CbiE minibinder: stepwise design notes

The target is the CbiE subunit of precorrin-6y C5,15-methyltransferase (decarboxylating), an enzyme of cobalamin (vitamin B12) biosynthesis; the sequence used may be a single domain of it. The structures and the outcomes on this page are all computed, not measured, so real binding could turn out differently from what is described here.

Target sequence: MKGKIWVVGVGPGSPEYFTQKARKAIKGSDILIGYDLCLNAARDLIHDKTIIEMTWSNRDETLDYIKKEMTSGKNCSILRSGDPNFSGSSGIEDIYDRFPDAEIIPGISSVQVAAAKSKLSWDKIVLLTFHVTEDLENKKQSLLDSVRRREIVLLLSESRFMPKDVAKFLLSGGVDEKMPTTVYENLTLKNERIFHGNLKELAGKDFTYLSVVIIGK

The site is built mostly from loops and helix ends. At its centre is the target's W56, a large exposed aromatic, flanked by T55 and S57. Acidic residues D36, E53 and D60 lie around it, with R80 and the small residues S89, S90 and G91 to one side. A greasier stretch runs through L37, L189, Y209 and L210.

The binder is a helical minibinder of 68 residues, and two of its helices make the contacts. In the starting model, helix 1 met the target's W56 through N24, I27, L28 and K31. Helix 2 covered the rest, from K41 near the target's T133 to D67 near its R193.

Starting design: MSREEKFEEIAKLAAEFEEKQAKNLPILLEKLANASPSERKKILDAYTESFMMEFMYFEMKVQEVLDS

Predicted complex (target, then binder):
Amino acid sequence: MKGKIWVVGVGPGSPEYFTQKARKAIKGSDILIGYDLCLNAARDLIHDKTIIEMTWSNRDETLDYIKKEMTSGKNCSILRSGDPNFSGSSGIEDIYDRFPDAEIIPGISSVQVAAAKSKLSWDKIVLLTFHVTEDLENKKQSLLDSVRRREIVLLLSESRFMPKDVAKFLLSGGVDEKMPTTVYENLTLKNERIFHGNLKELAGKDFTYLSVVIIGK
Amino acid sequence: MSREEKFEEIAKLAAEFEEKQAKNLPILLEKLANASPSERKKILDAYTESFMMEFMYFEMKVQEVLDS
């Protein structure tokens, strides 16, 4: 009988944000795989299991390995940061193609934590993701349009469009330099930092990659 | 942790990250060399995801040392 494959959202970083369903899947797994960031999030749950750190160099080999182990009856969890479907991309679609019977277990996204910390209702937020390989220019225009409509925008940082770049783009688009902004760095981790300021200040600061940006509050 | 101890620990983290990238790059180049034009975008997208996940962990660990 084939083993089970779970694709498990491990949450934003802190072990406190693991869902019970995620914990059950991990406990029921013989094999855990994931990038070091994901394995670090699950560090208290990984005893008595085969643990494989995924890297670019071993990705295909690792996925082939767990497919063979599943056929022999082993249960496997593929760990993903936050929620598996958030900031989607080719990586998660490849996993779905390779493991069509996998069960996807949602996790808490850092944007959910950011919305909670800022006391923002989801129906007052436009959520934009730049953690994708799609055409960045269309996403930038959506951002500018939302801000011009005075909508509050939550977004994740992207290496080609960091918080400083977001601010510069919006300023060049004529947005008021006093527009309030908040940035949460390393949310739920020990080195979490919070910036409260405006667009002008944001244009002059550097932030870590692992950040959530709020424009309009 | 002393300034010198922090520097040494960060240097170790940087060396570990660099070692991973040194292993990753030949694999990327081989996959790109063997790929059709349409496959190249998918390969670069997947590589970008891997790189960013590995970099985020490195960045997190460096920040932890700086704050210790």

Each step below was tried on the working design, meaning the best one so far.

Step 1. The replacement was K to R at position 42, near the start of helix 2, and predicted binding was unchanged. K42 had no steady contact with the target, and R42 only brushed the target's S90. Both side chains are positively charged, so little may have changed chemically. The working design stayed as it was.

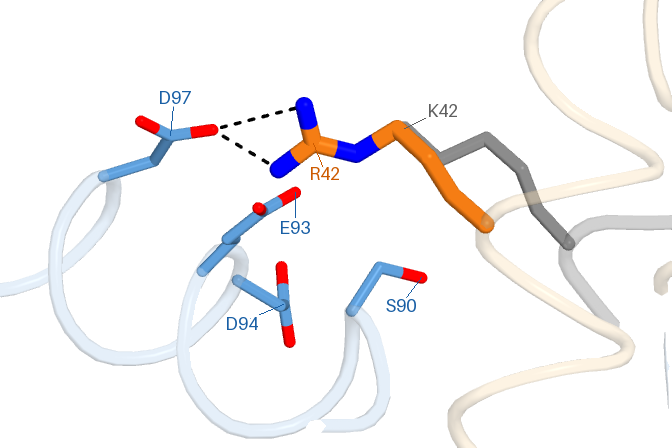
K to R at position 42 near the target's S90, E93, D94 and D97, with the old side chain in gray, the new one in orange and target residues in blue. The close-ups each come from a single predicted structure, whose polar contacts are dashed; the description keeps to bonds found in a majority of the models.

Step 2. At the same position, K to E reversed the charge, yet predicted affinity stayed level. E42 made only a slight contact with the target's S90. Elsewhere, the binder's S50 lost its hydrogen bond to the target's Y35, while M53 gained contact with S81. With so little touching the target here, the sign of the charge probably mattered little. The replacement was not kept.

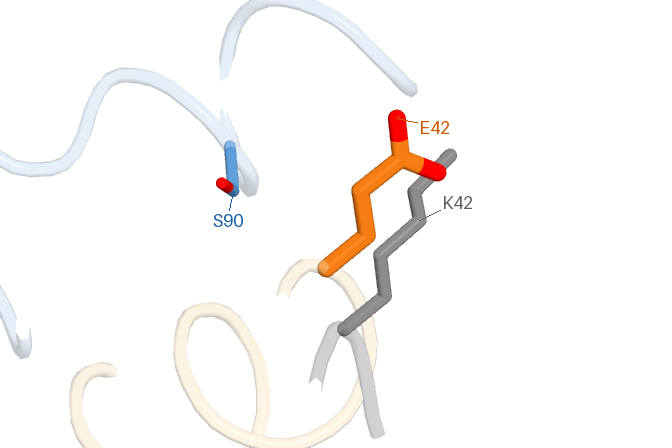
K to E at position 42, beside the target's S90.

Step 3. E to K at position 49, in the middle of helix 2, was expected to hurt. E49 had formed a salt bridge with the target's R80. K49 put a second positive charge near that arginine, though it did gain a hydrogen bond to S89. Repulsion between like charges is the likely reason for the loss. The working design kept E49.

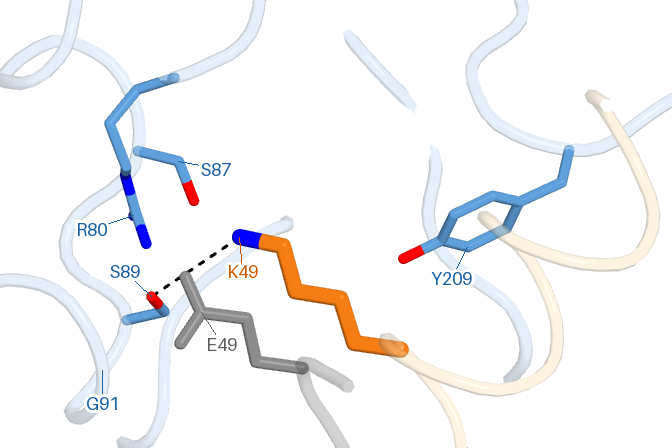
E to K at position 49, with the target's R80, S87, S89, G91 and Y209.

Step 4. M to L at position 60, towards the end of helix 2, left predicted binding unchanged. M60 had rested against the target's L37 and L189; L60 held on to L189 alone. Both side chains are nonpolar and similar in size, which may be why the swap was neutral. M60 remained.

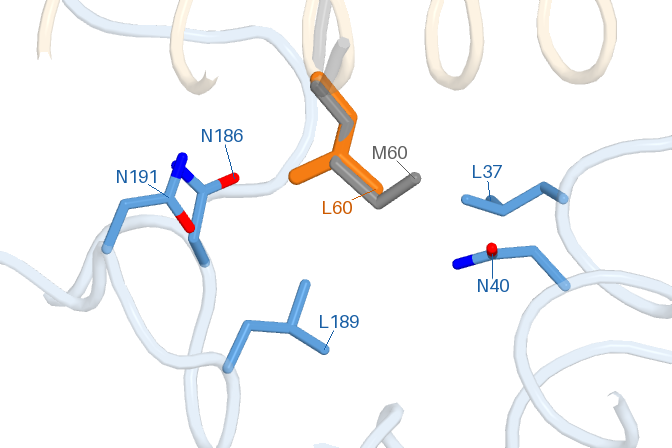
M to L at position 60, among the target's L37, N40, N186, L189 and N191.

Step 5. I to V at position 27, on helix 1, improved predicted binding. The shorter V27 still touched the target's W56 and S57, just as I27 had. Next to it, N24 exchanged a hydrogen bond from its backbone to W56 for one to S57. These contacts do not clearly account for the gain. V27 was carried forward into the working design.

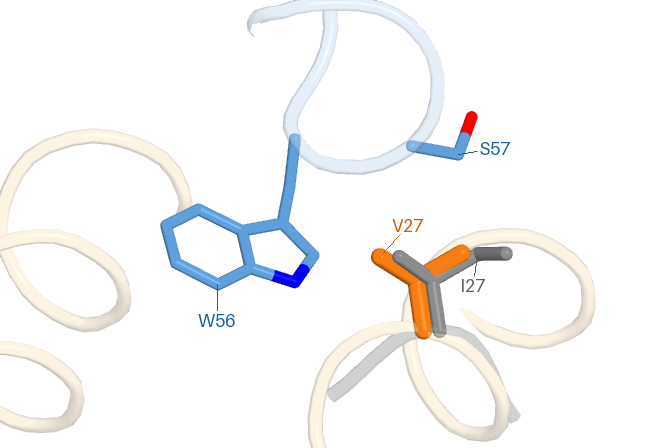
I to V at position 27, against the target's W56 and S57.

Step 6. Three replacements came together: V to F at position 27, E to Y at position 49 and M to V at position 52. Predicted affinity was about level with the working design. F27 kept the target's S57 but lost W56. E49, which in this model hydrogen-bonded to the backbone of S89, S90 and G91, gave way to a tyrosine touching Y35 and R80. V52 kept Y209 and added L210. Gains and losses may have offset one another, but the separate effects cannot be told apart. None of the three was kept.

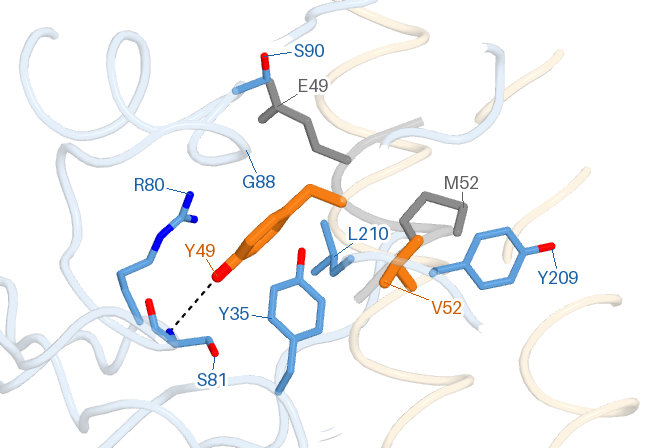
E to Y at position 49 and M to V at position 52, with the target's Y35, R80, S81, G88, S90, Y209 and L210.

Step 7. D to E at position 67, near the binder's C-terminus, made no real difference to predicted binding. Either acid formed a salt bridge with the target's R193. Keeping the same charge probably preserved what this position offers. D67 stayed.

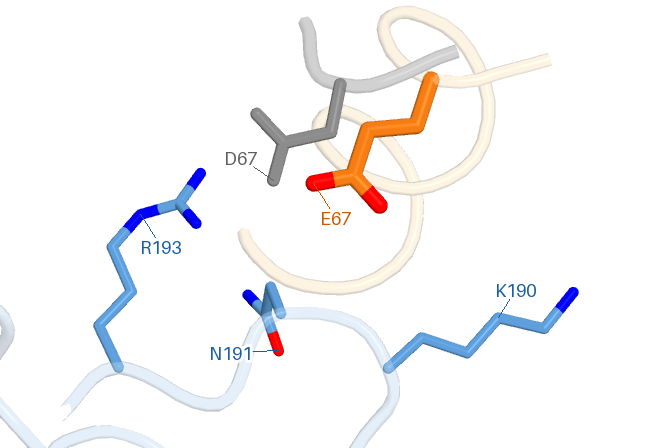
D to E at position 67, near the target's K190, N191 and R193.

Step 8. With K to A at position 41, at the start of helix 2, predicted binding was stronger. K41 had no steady contact in the working design, and A41 only grazed the target's T133. Nearby, D45 gained a hydrogen bond to the backbone of S90, and E49 gained one to S89, while N24 and S50 lost theirs to S57 and Y35. The lysine's charge may simply have had no useful partner here. A41 joined the working design.

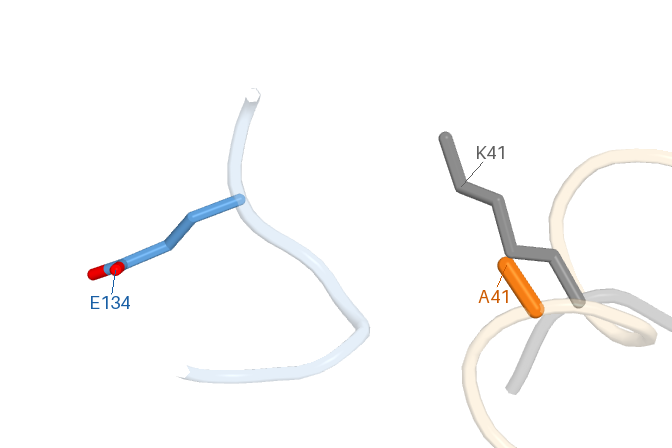
K to A at position 41, near the target's E134.

Step 9. M to L at position 60 was tried again, now on the updated working design, and predicted affinity again held steady. M60 touched the target's L37, whereas L60 leaned on L189 instead. One nonpolar contact seems to have replaced another. The methionine was retained.

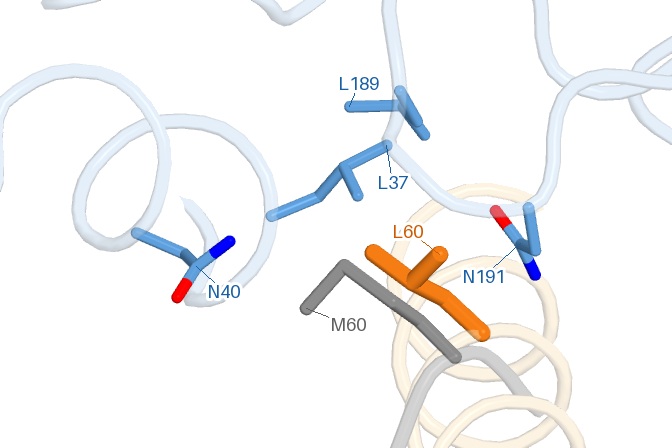
M to L at position 60 in the updated design, with the target's L37, N40, L189 and N191.

Step 10. A to N at position 41 brought no change in predicted binding. A41's slight contact with the target's T133 disappeared, and N41 made no steady contact of its own. So weak a contact was probably worth little. A41 stayed in place.

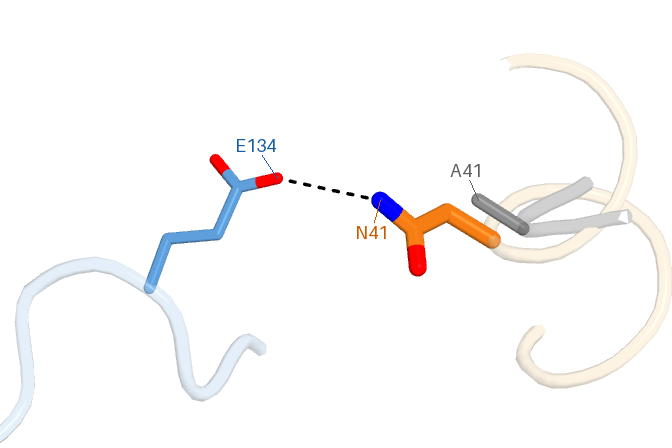
A to N at position 41, near the target's E134.

Step 11. L to G at position 28, on helix 1, made predicted binding weaker. L28 had rested on the target's W56; glycine, with no side chain to offer, scarcely reached it. Lost nonpolar contact with the tryptophan is the likely cause, even though N24 gained a hydrogen bond to the backbone of W56. L28 was kept.

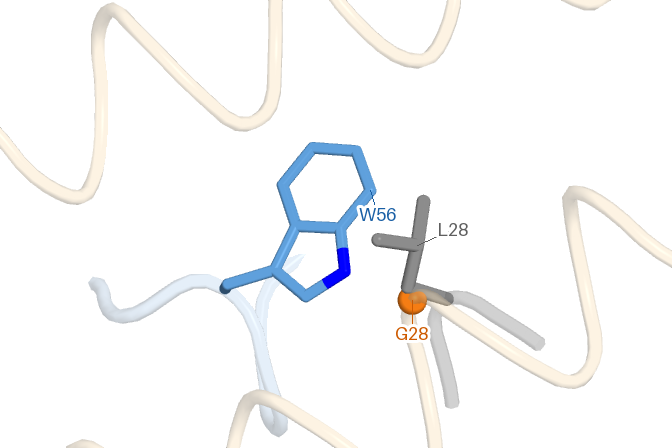
L to G at position 28, facing the target's W56.

Step 12. Another set of three combined L to M at position 28, E to Q at position 49 and M to E at position 52. Predicted affinity fell. M28 kept its contact with the target's W56. Q49 lost both the salt bridge with R80 and the hydrogen bond to S89. E52 hydrogen-bonded to S159 but sat close to E158, another negative charge. The lost salt bridge and the new repulsion could each have contributed, but the set does not show which replacement was at fault. The working design was unchanged.

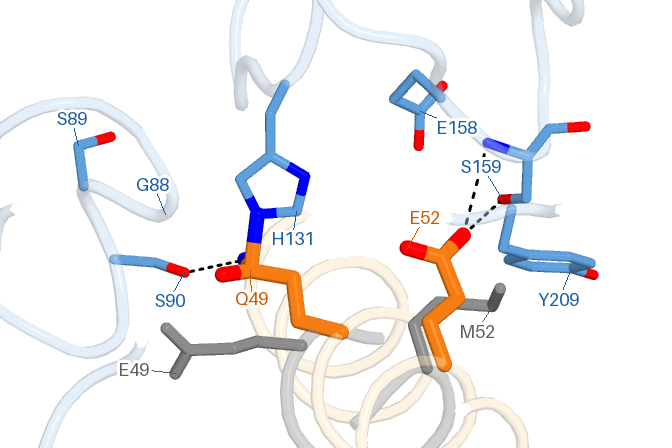
M to E at position 52 and E to Q at position 49, with the target's G88, S89, S90, H131, E158, S159 and Y209.

Step 13. K to I at position 31, on helix 1, was expected to hurt badly. K31 had done two jobs, lying against the target's W56 and forming a salt bridge with D60. I31 kept only the first. Losing the positive charge opposite D60 is the likeliest reason for so large a drop. K31 stayed.

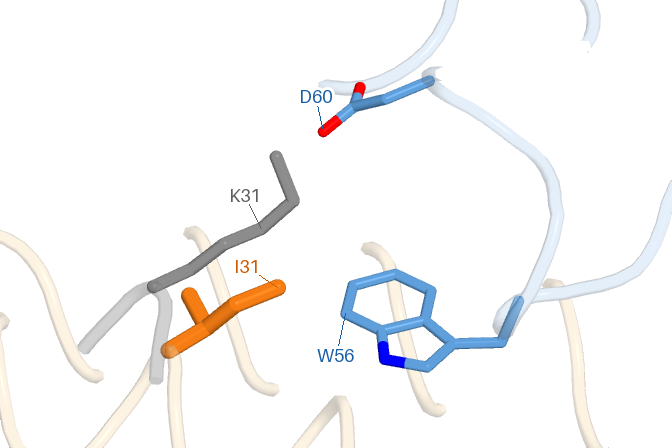
K to I at position 31, with the target's W56 and D60.

Step 14. Y to L at position 47, on helix 2, greatly reduced predicted binding. Both side chains touched the target's W56, so the contact was altered rather than removed. Leucine is smaller and not aromatic, and may cover the tryptophan less well. The binder's E54 also lost its hydrogen bond to the backbone of W56. Y47 was retained.

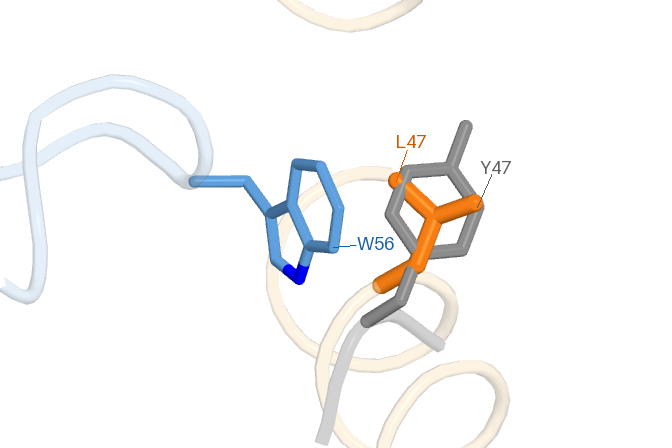
Y to L at position 47, against the target's W56.

Step 15. K to Y at position 42 weakened predicted binding. Y42 kept contact with the target's S90, and its backbone added a hydrogen bond to that residue. Meanwhile D45 lost contacts with S89 and S90 and came close to the negative E158. The bulkier aromatic may have disturbed this neighbour. K42 remained.

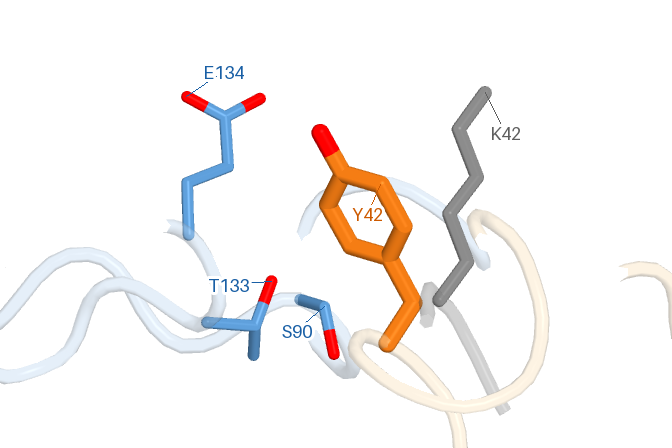
K to Y at position 42, with the target's S90, T133 and E134.

Step 16. Q to H at position 63, late in helix 2, left predicted affinity where it was. Both residues rested against the target's N191. Two polar side chains of moderate size probably serve equally well here. Q63 was kept.

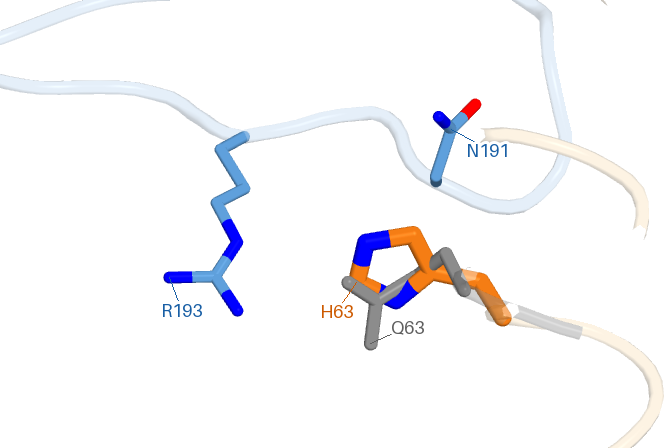
Q to H at position 63, near the target's N191 and R193.

Step 17. N to V at position 24, on helix 1, reduced predicted binding. N24 had touched the target's W56 and hydrogen-bonded to the backbone of S57. V24 touched both residues but could not make that hydrogen bond with its nonpolar side chain, which is a likely reason for the loss. The salt bridges from K20 to D36 and from K31 to D60 also disappeared. N24 stayed.

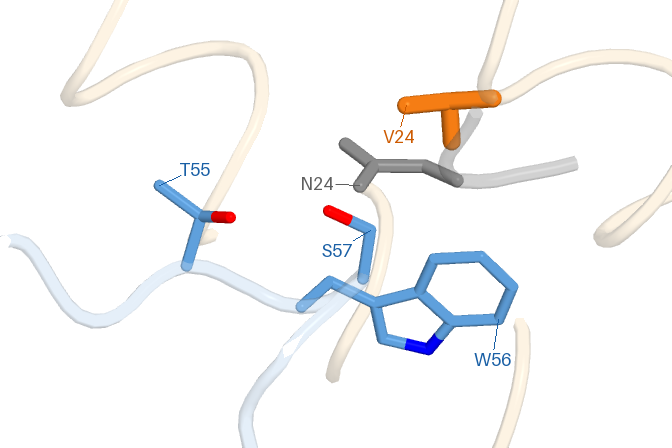
N to V at position 24, with the target's T55, W56 and S57.

Step 18. The replacements were K to Q at position 20, A to M at position 46 and M to L at position 60, and together they improved predicted binding. Q20 gave up salt bridges with the target's D36 and E53 for hydrogen bonds to T55 and S57. M46 kept W56 and reached S90 and D94 as well. L60 met L189 and K190. As M to L at position 60 had twice been neutral alone, the gain more likely came from position 20, position 46 or both; M46's wider nonpolar contact is one plausible source. All three were carried forward.

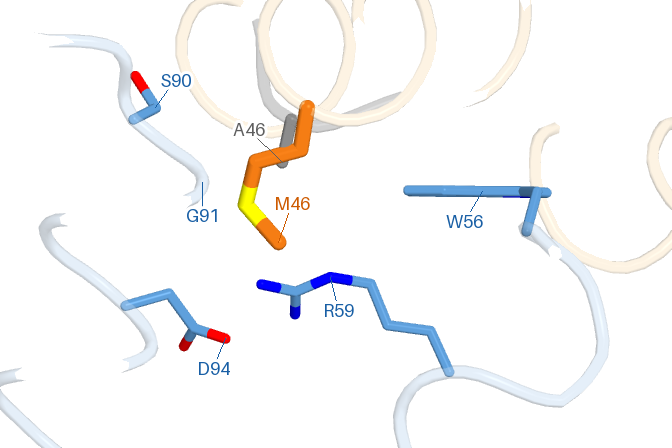
A to M at position 46, with the target's W56, R59, S90, G91 and D94.

This last working design is the overall best, and its predicted binding is far stronger than that of the starting design. It differs from the start by K20Q, I27V, K41A, A46M and M60L, and its interface is modelled with confidence.

Final design: MSREEKFEEIAKLAAEFEEQQAKNLPVLLEKLANASPSERAKILDMYTESFMMEFMYFELKVQEVLDS

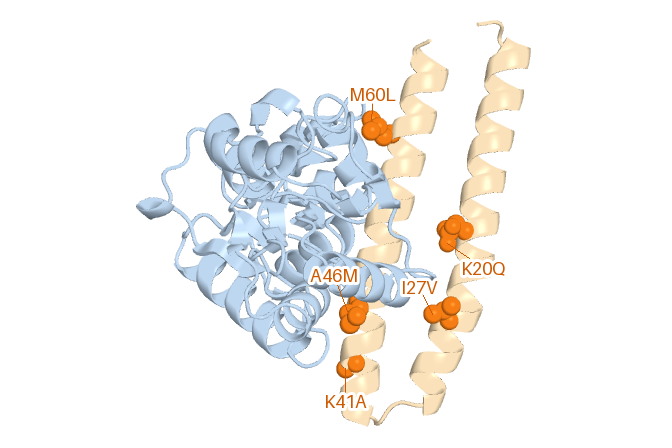
The whole final complex, with the target in pale blue, the binder in pale orange and the side chains that differ from the start as orange spheres.

What this target wants from a binder

The predictions favor a binder built around the target's W56. Position 47 favors tyrosine over leucine by a wide margin, and position 28 needs a real nonpolar side chain, since glycine was worse. Position 27 does well with valine. Methionine at 46 is promising, though it was tested only alongside other replacements, as was glutamine at 20.

Around that core, charge and polarity matter. Position 31 favors lysine, which can reach both W56 and D60. Position 24 favors asparagine over valine. Position 49 favors an acid near R80: lysine was worse there, while glutamine and tyrosine were tried only in sets, so their own effects are unknown.

The rim is more forgiving. Position 60 accepts methionine or leucine, 63 glutamine or histidine, and 67 either acid. Position 41 does not need lysine; alanine did better, and asparagine matched alanine. Position 42 tolerates either charge but not tyrosine.

The things to avoid are a positive charge beside R80, the loss of the positive charge facing D60, and a shrunken contact with W56. An acid at position 52, close to E158, is also suspect, though it was never tested alone.